Designing a minibinder against SpoVG

The target is septation protein SpoVG from Heliobacterium, or possibly one domain of it.

Target sequence: MMITNVQISQVNLDKIKAIVSITFDDALTVNDIRIIEGPKGKIVEMPRRRPMNDVNKYIAHPLTTQAWQMITDSIMEAYEKSTTEGNQREG

The site centres on a loop running from target V11 to K15, which includes the hydrophobic L13 and the acidic D14. Nearby strands contribute S9, Q10, I16, I19 and R34, and other loops supply D32, R48, R50, P51 and M52. The binder is a helical protein of 92 residues that meets this surface mainly through its first two helices.

Starting binder: SIETVLSALEKDLRTFFKMKRQGRLKTKRASNKIISLIAENVLDKAKEQGFKGVEDLYDKIFDFLAGLVAAGKSEEEVVREGVAEARRLLLQ

In silico complex, binder last:
């Protein structure tokens, strides 16, 4: 299973910095992944149903530490590139 | 503090309108997506600031803000009225 595309949409709201779509094997896309500002830095949050009072139900999530690491690394690499390129072009 | 929550909400609403002026929110669906993230941030920030009894805060603030935007209210109206409504909900 390989990530074949990562698409970043920067929103730069409080805590929620970007919305992400990833594509696996050119065959399956997972939308609505978030990059959020946590207490220890930015983290990747898998898509979930609309917030309910006390329940987080993720629509899609990694089942293994290896899958989690692959997804997180690919997303954060793409996010950092999109931020750096945007800043350079605006500056 | 309540000021922390409301200040964050105002900043997010200003960012929302900046995105609209940039042409990034051309459909009601696109606008409502960002509004939903803003409502989620209000809830999360309220919980972080220790507010209790906020189980329906997301739905109420989302419906209120989305209603203002759908009615074509100006940025200043949405910020003023949205912050006032969030304050009311947090103080109840």
């Amino acid at each position: 299973m390989m990530i074949t595309n990562v698409q970043i949409s920067q929103v730069n709201l409080d805590k929620i910095k970007a919305i992400v779509s990833i594509t696996f094997d050119d065959a399956l896309t997972v939308n609505d992944i978030r990059i959020i500002e946590g207490p220890k830095g930015k983290i990747v949050e898998m898509p979930r149903r609309r917030p309910m009072n006390d329940v987080n139900k993720y629509i899609a999530h990694p089942l293994t530490t290896q899958a989690w690491q692959m997804i997180t690394d690919s997303i954060m690499e793409a996010y950092e590139k999109s931020t750096t390129e945007g800043n350079q072009r605006e500056g | 503090s309540i000021e922390t929550v409301l200040s964050a909400l105002e900043k997010d609403l200003r960012t929302f309108f900046k995105m609209k002026r940039q042409g990034r929110l051309k459909t009601k669906r696109a606008s409502n997506k960002i509004i939903s993230l803003i409502a989620e941030n209000v809830l999360d920030k309220a919980k972080e600031q220790g507010f209790k009894g906020v189980e329906d805060l997301y739905d109420k603030i989302f419906d209120f803000l989305a209603g203002l935007v759908a009615a074509g209210k100006s940025e200043e109206e949405v910020v003023r009225e949205g912050v006032a409504e969030a304050r009311r909900l947090l103080l109840q």

All structures and outcomes here are computed rather than measured, with each edit's effect deduced from how a model rates the predicted interface. Edits always refer to the binder. Each variant is built on and compared with the template, meaning the best design so far.

1. The variant N41R with E48K is predicted to be very harmful, so the template stays. Both edits lie in helix 2. Binder N41 only grazes target D14 and K15, whereas arginine forms a salt bridge with D14 and packs against I16. Position 48 loses its faint contact with target K15. Meanwhile, binder D12 and K45 lose their bonds to target D14, and binder I38 leaves target L13. The new salt bridge may come at the expense of established contacts.

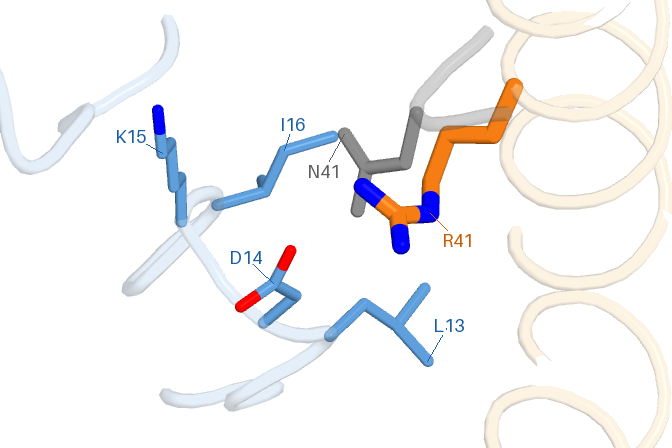
N41R near target L13, D14, K15 and I16, with the old side chain gray, the new one orange and target residues blue. Only one of the repeated predictions is pictured each time, with dashes for its possible hydrogen bonds; the text follows the consensus of the predictions, so the two can differ.

2. Combining M19V with R24H is predicted to be harmful, and neither is kept. In helix 1, binder M19 brushes target V11, but valine makes no lasting contact. Binder R24, in a loop, hydrogen-bonds to the backbone of target Q10, and histidine does not. Both replacements are shorter, so lost reach is a plausible cause.

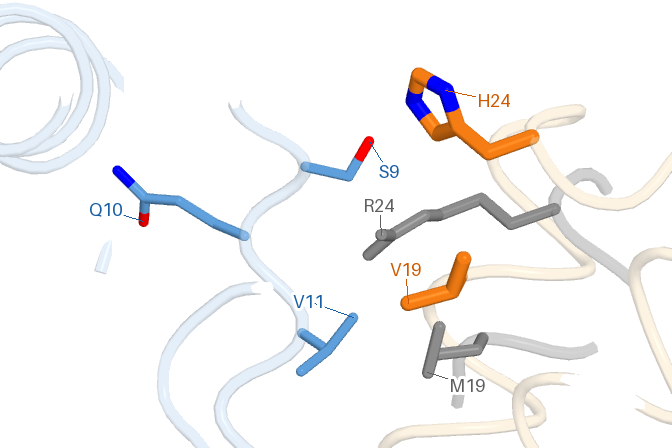
R24H and M19V beside target S9, Q10 and V11.

3. For D12G with L37S, the prediction is very harmful, and the template stands. In it, binder D12 on helix 1 lies against target L13 and D14 and hydrogen-bonds to the D14 backbone, while binder L37 on helix 2 covers target L13, I16 and I19. The variant has no reliable placement. Glycine removes a side chain and serine gives up hydrophobic surface, so either could be responsible.

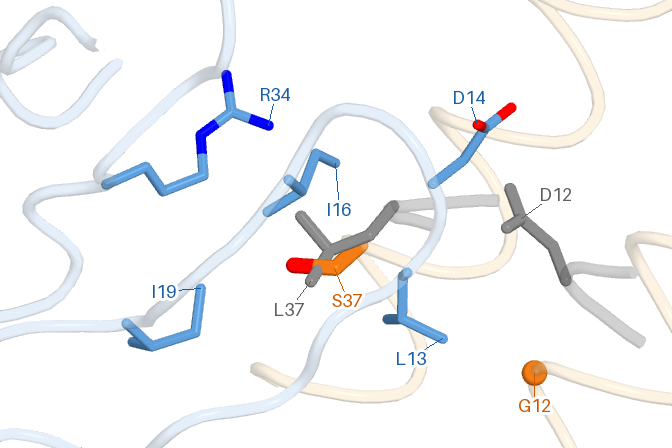
L37S and D12G with target L13, D14, I16, I19 and R34.

4. I34Q and E40K, both in helix 2, are together predicted to be strongly harmful and are dropped. Binder I34 sits at the edge of target V11 and L13, and binder E40 forms a salt bridge with target R34. The model cannot dock the variant with confidence. Lysine would turn an attraction into a repulsion, though the polar glutamine may also suit its hydrophobic neighbours poorly.

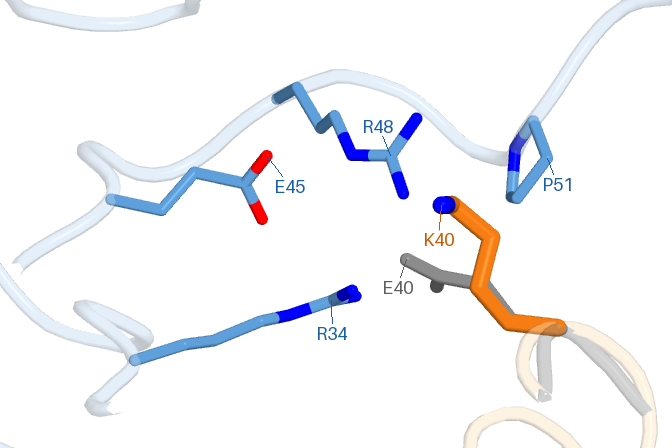
E40K, with the variant laid onto the earlier design's pose, near target R34, E45, R48 and P51.

5. The pair T15N and G67A is predicted to be harmless, with no gain to displace the template. Binder position 15, in helix 1, trades packing against target L13 for a hydrogen bond to the backbone of target N12, perhaps an even exchange. Position 67, in helix 3, stays clear of the target.

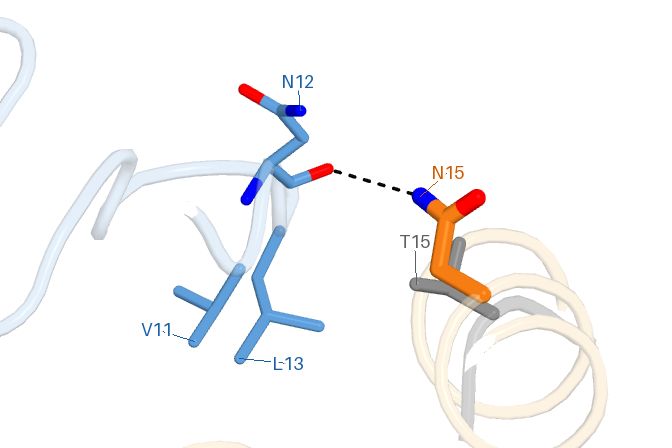
T15N next to target V11, N12 and L13.

6. L37F with E48R is predicted to be harmless, and the template is unchanged. Phenylalanine still covers target I16 and I19 but touches R34 in place of L13, suggesting room for a larger hydrophobic group. Arginine at 48 puts a positive charge near target K15 without an evident net cost. That hints that N41R was the larger problem in variant 1, although the partner edits differ.

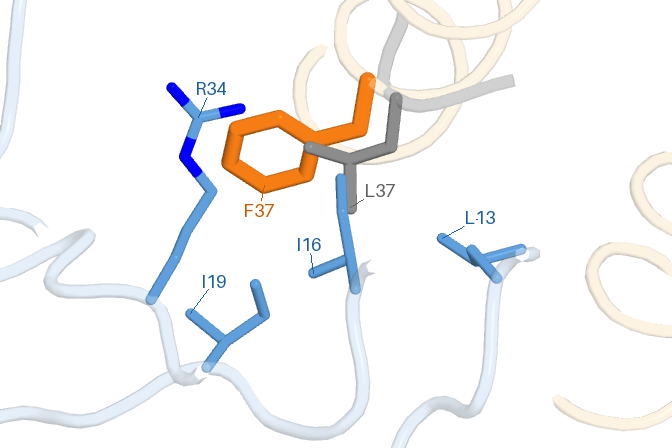
L37F among target L13, I16, I19 and R34.

7. Together, L37I and D44Y are predicted to be helpful, and this variant becomes the template. Isoleucine keeps leucine's contacts with target L13, I16 and I19. Further along helix 2, binder D44 skims target K15 and R48, while tyrosine finds no consistent partner. Binder I34 now packs against target L13, and binder N41 hydrogen-bonds to that residue's backbone. Helix 2 may sit more snugly, but neither edit can be credited alone.

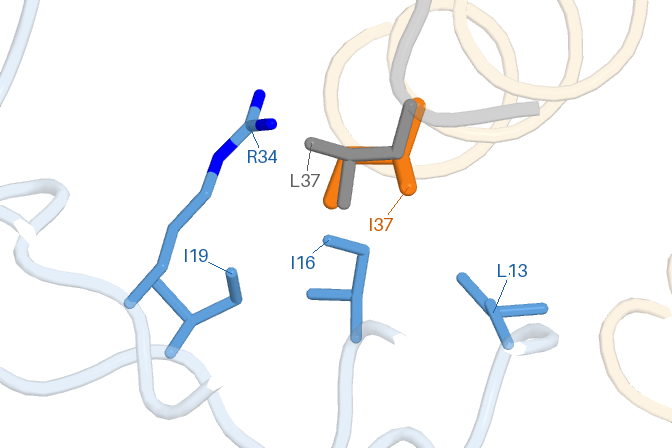
L37I with target L13, I16, I19 and R34.

8. The edits R24I and I38F are predicted to be very harmful and are discarded. In the template, binder R24 hydrogen-bonds to target S9 and the Q10 backbone, and binder I38, in helix 2, rests on target L13. No trustworthy pose emerges for the variant. An isoleucine side chain cannot make those hydrogen bonds, and phenylalanine may fit poorly beside L13.

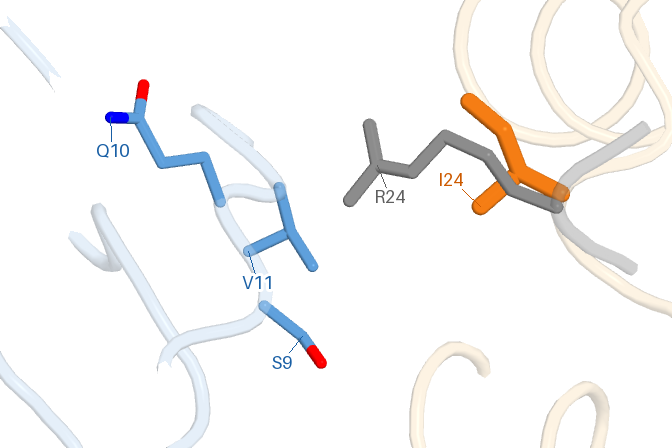
R24I beside target S9, Q10 and V11.

9. With L43Q and Y44F, the change is predicted to be harmless, and the template remains. Binder position 43, in helix 2, packs against target M52 as either leucine or glutamine, so this contact apparently tolerates a polar side chain. Neither aromatic residue at 44 engages the target consistently, and the tyrosine hydroxyl seems dispensable.

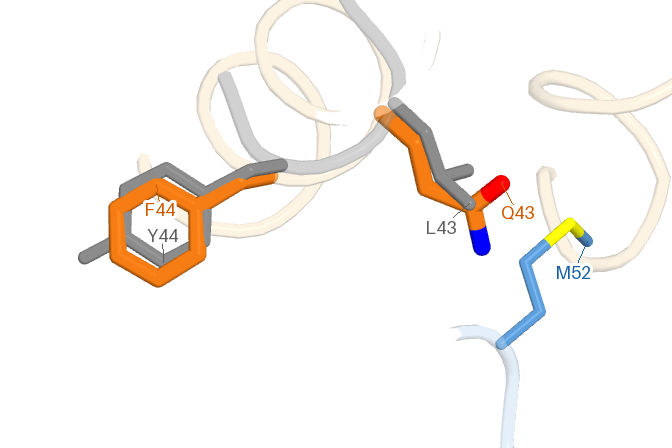
L43Q and Y44F near target M52.

10. I38V paired with E40K is predicted to be severely harmful, and both are set aside. In the template, binder I38 contacts target L13, while binder E40 pairs with target R34 and lies against P51. The variant cannot be placed reliably. This repeats the result of variant 4, casting suspicion on the charge reversal, but the smaller valine could also loosen the packing on L13.

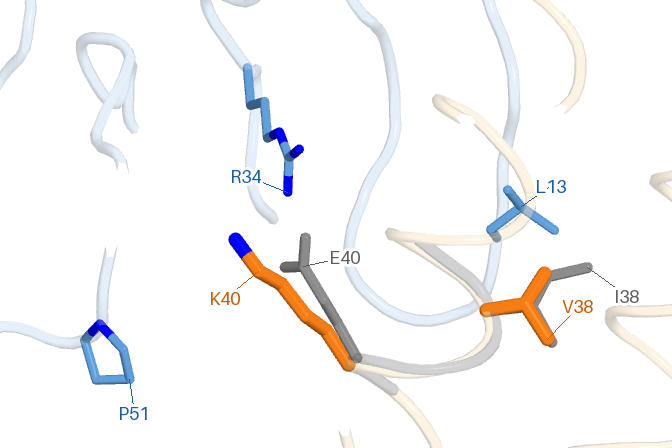
E40K and I38V with target L13, R34 and P51.

11. The prediction for N41F with Y58F is very harmful, so the template holds. Phenylalanine at 41 packs against target L13, D14 and I16 but gives up asparagine's backbone hydrogen bond, and binder I34 loses touch with target L13. In helix 3, position 58 gains a contact with target R50. Considered alongside N41R, this suggests that a large residue at 41 disturbs its neighbours even as it adds contacts.

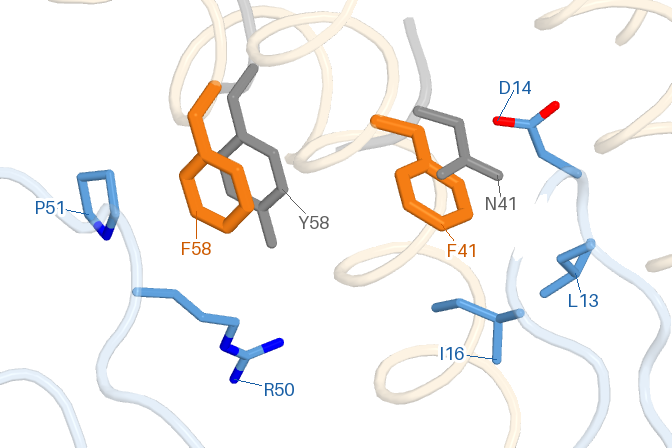
N41F and Y58F with target L13, D14, I16, R50 and P51.

12. I34K with K47Y is predicted to be highly harmful and is not adopted. Binder I34 packs against target L13, whereas lysine merely brushes target Q10 and V11. Position 47, also in helix 2, has no stable contact either way. The binder shifts, gaining some packing but losing the hydrogen bonds from binder R24 to target S9 and from binder N41 to target L13. As with I34Q, a polar group may be a poor fit here.

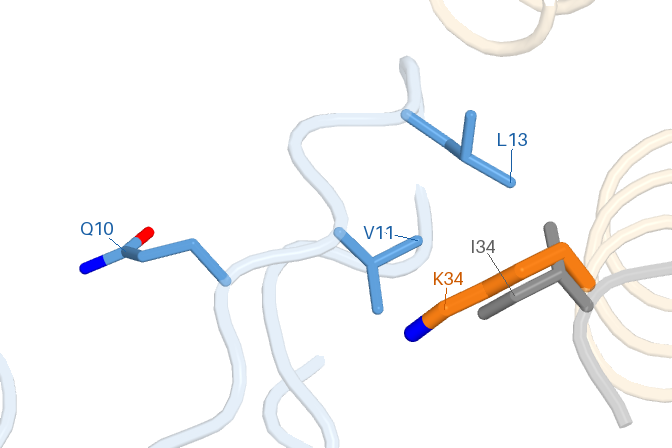
I34K near target Q10, V11 and L13.

13. Introducing R24Y and L43F is predicted to be very harmful, and the template is retained. The pose moves, and position 24 exchanges its hydrogen bonds to target S9 and Q10 for packing against Q88 and R89, near the target's C-terminus. Position 43 leaves target M52 and only grazes P51. Arginine may help fix the binder's orientation, though the bulky phenylalanine could also contribute to the shift.

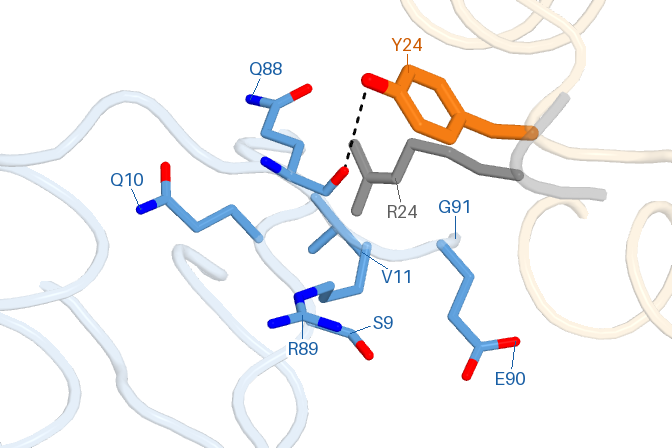
R24Y with target S9, Q10, V11, Q88, R89, E90 and G91.

14. M19L with D56P is predicted to be helpful, and both edits enter the template. Leucine packs against target V11, which methionine only brushed and valine missed in variant 2. It may offer a better combination of reach and shape. Position 56, in helix 3, makes no lasting target contact, but proline could act through the binder's fold, so the credit cannot be assigned.

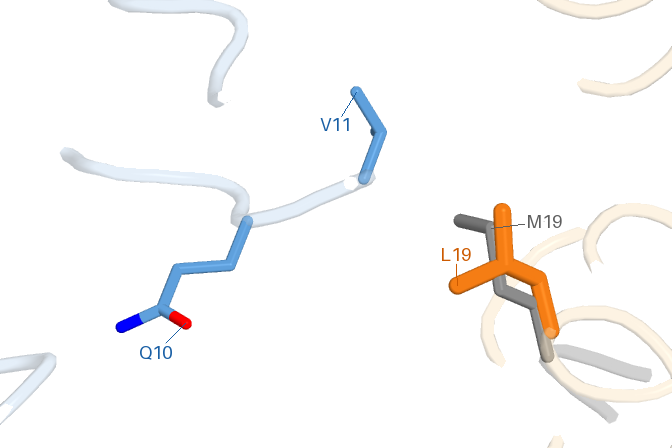
M19L beside target Q10 and V11.

15. L43V and A86V are jointly predicted to be harmless, leaving the template in place. Valine at 43 preserves the contact with target M52, as glutamine did, which suggests latitude among small and medium side chains. Position 86, in helix 4, does not engage the target before or after.

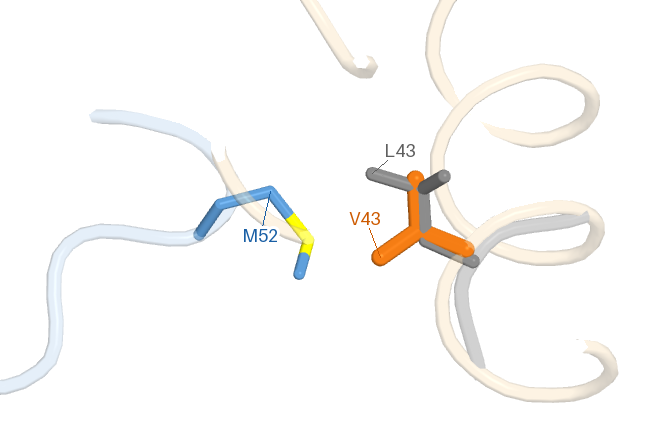
L43V next to target M52.

16. The combination of D12N and S31V is predicted to be very harmful and is not carried forward. Asparagine keeps aspartate's packing on target L13 and its hydrogen bond to the D14 backbone. Position 31, in helix 2, has no stable contact either way. Binder K33 gains packing on target I19, and binder N41 loses its hydrogen bond to target L13. These modest changes do not readily explain so large a decline.

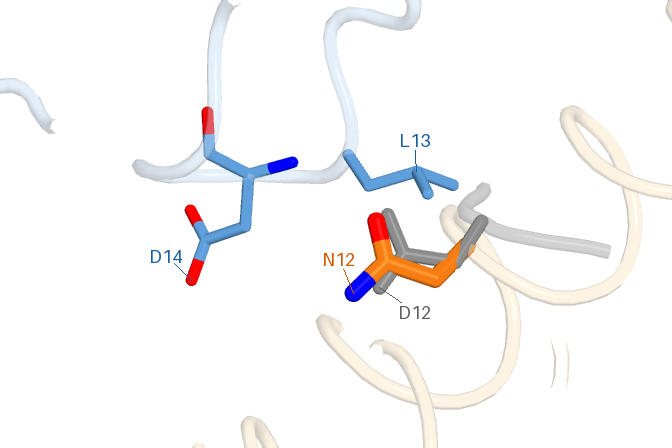
D12N with target L13 and D14.

The best design is variant 14, which carries L37I, D44Y, M19L and D56P. Its interface is modelled with confidence and is predicted to be far better than that of the start. In this model, binder Y44 and Y58 also reach target M52.

Final binder: SIETVLSALEKDLRTFFKLKRQGRLKTKRASNKIISIIAENVLYKAKEQGFKGVEPLYDKIFDFLAGLVAAGKSEEEVVREGVAEARRLLLQ

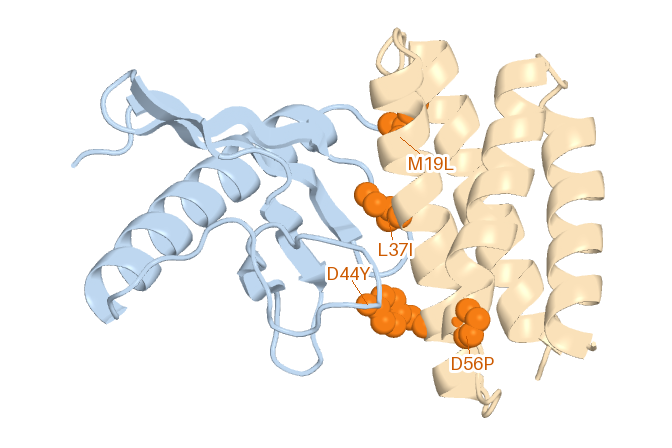
The whole final complex, with the target pale blue, the binder pale orange and side chains that differ from the start as orange spheres.

Because the edits come in pairs, preferences at single positions remain inferences. The predictions favor a hydrophobic core around target L13, formed by isoleucines at binder positions 34, 37 and 38, with 37 also covering target I16 and I19. Leucine at binder position 19 extends this surface to target V11. Around the core, they favor polar side chains that reach the target's backbone: aspartate at 12 for target D14, arginine at 24 for target Q10, and a compact asparagine at 41 for target L13. Glutamate at 40 complements target R34, and binder K33, K45 and E48 pair with target D32, D14 and K15, respectively.

Binder positions 15, 43, 44 and 48 appear to allow some variation. The changes to avoid, on these predictions, are a positive charge at 40, polar residues at 34 or 37, large residues at 41, a change of size at 38, and replacement of D12 or R24.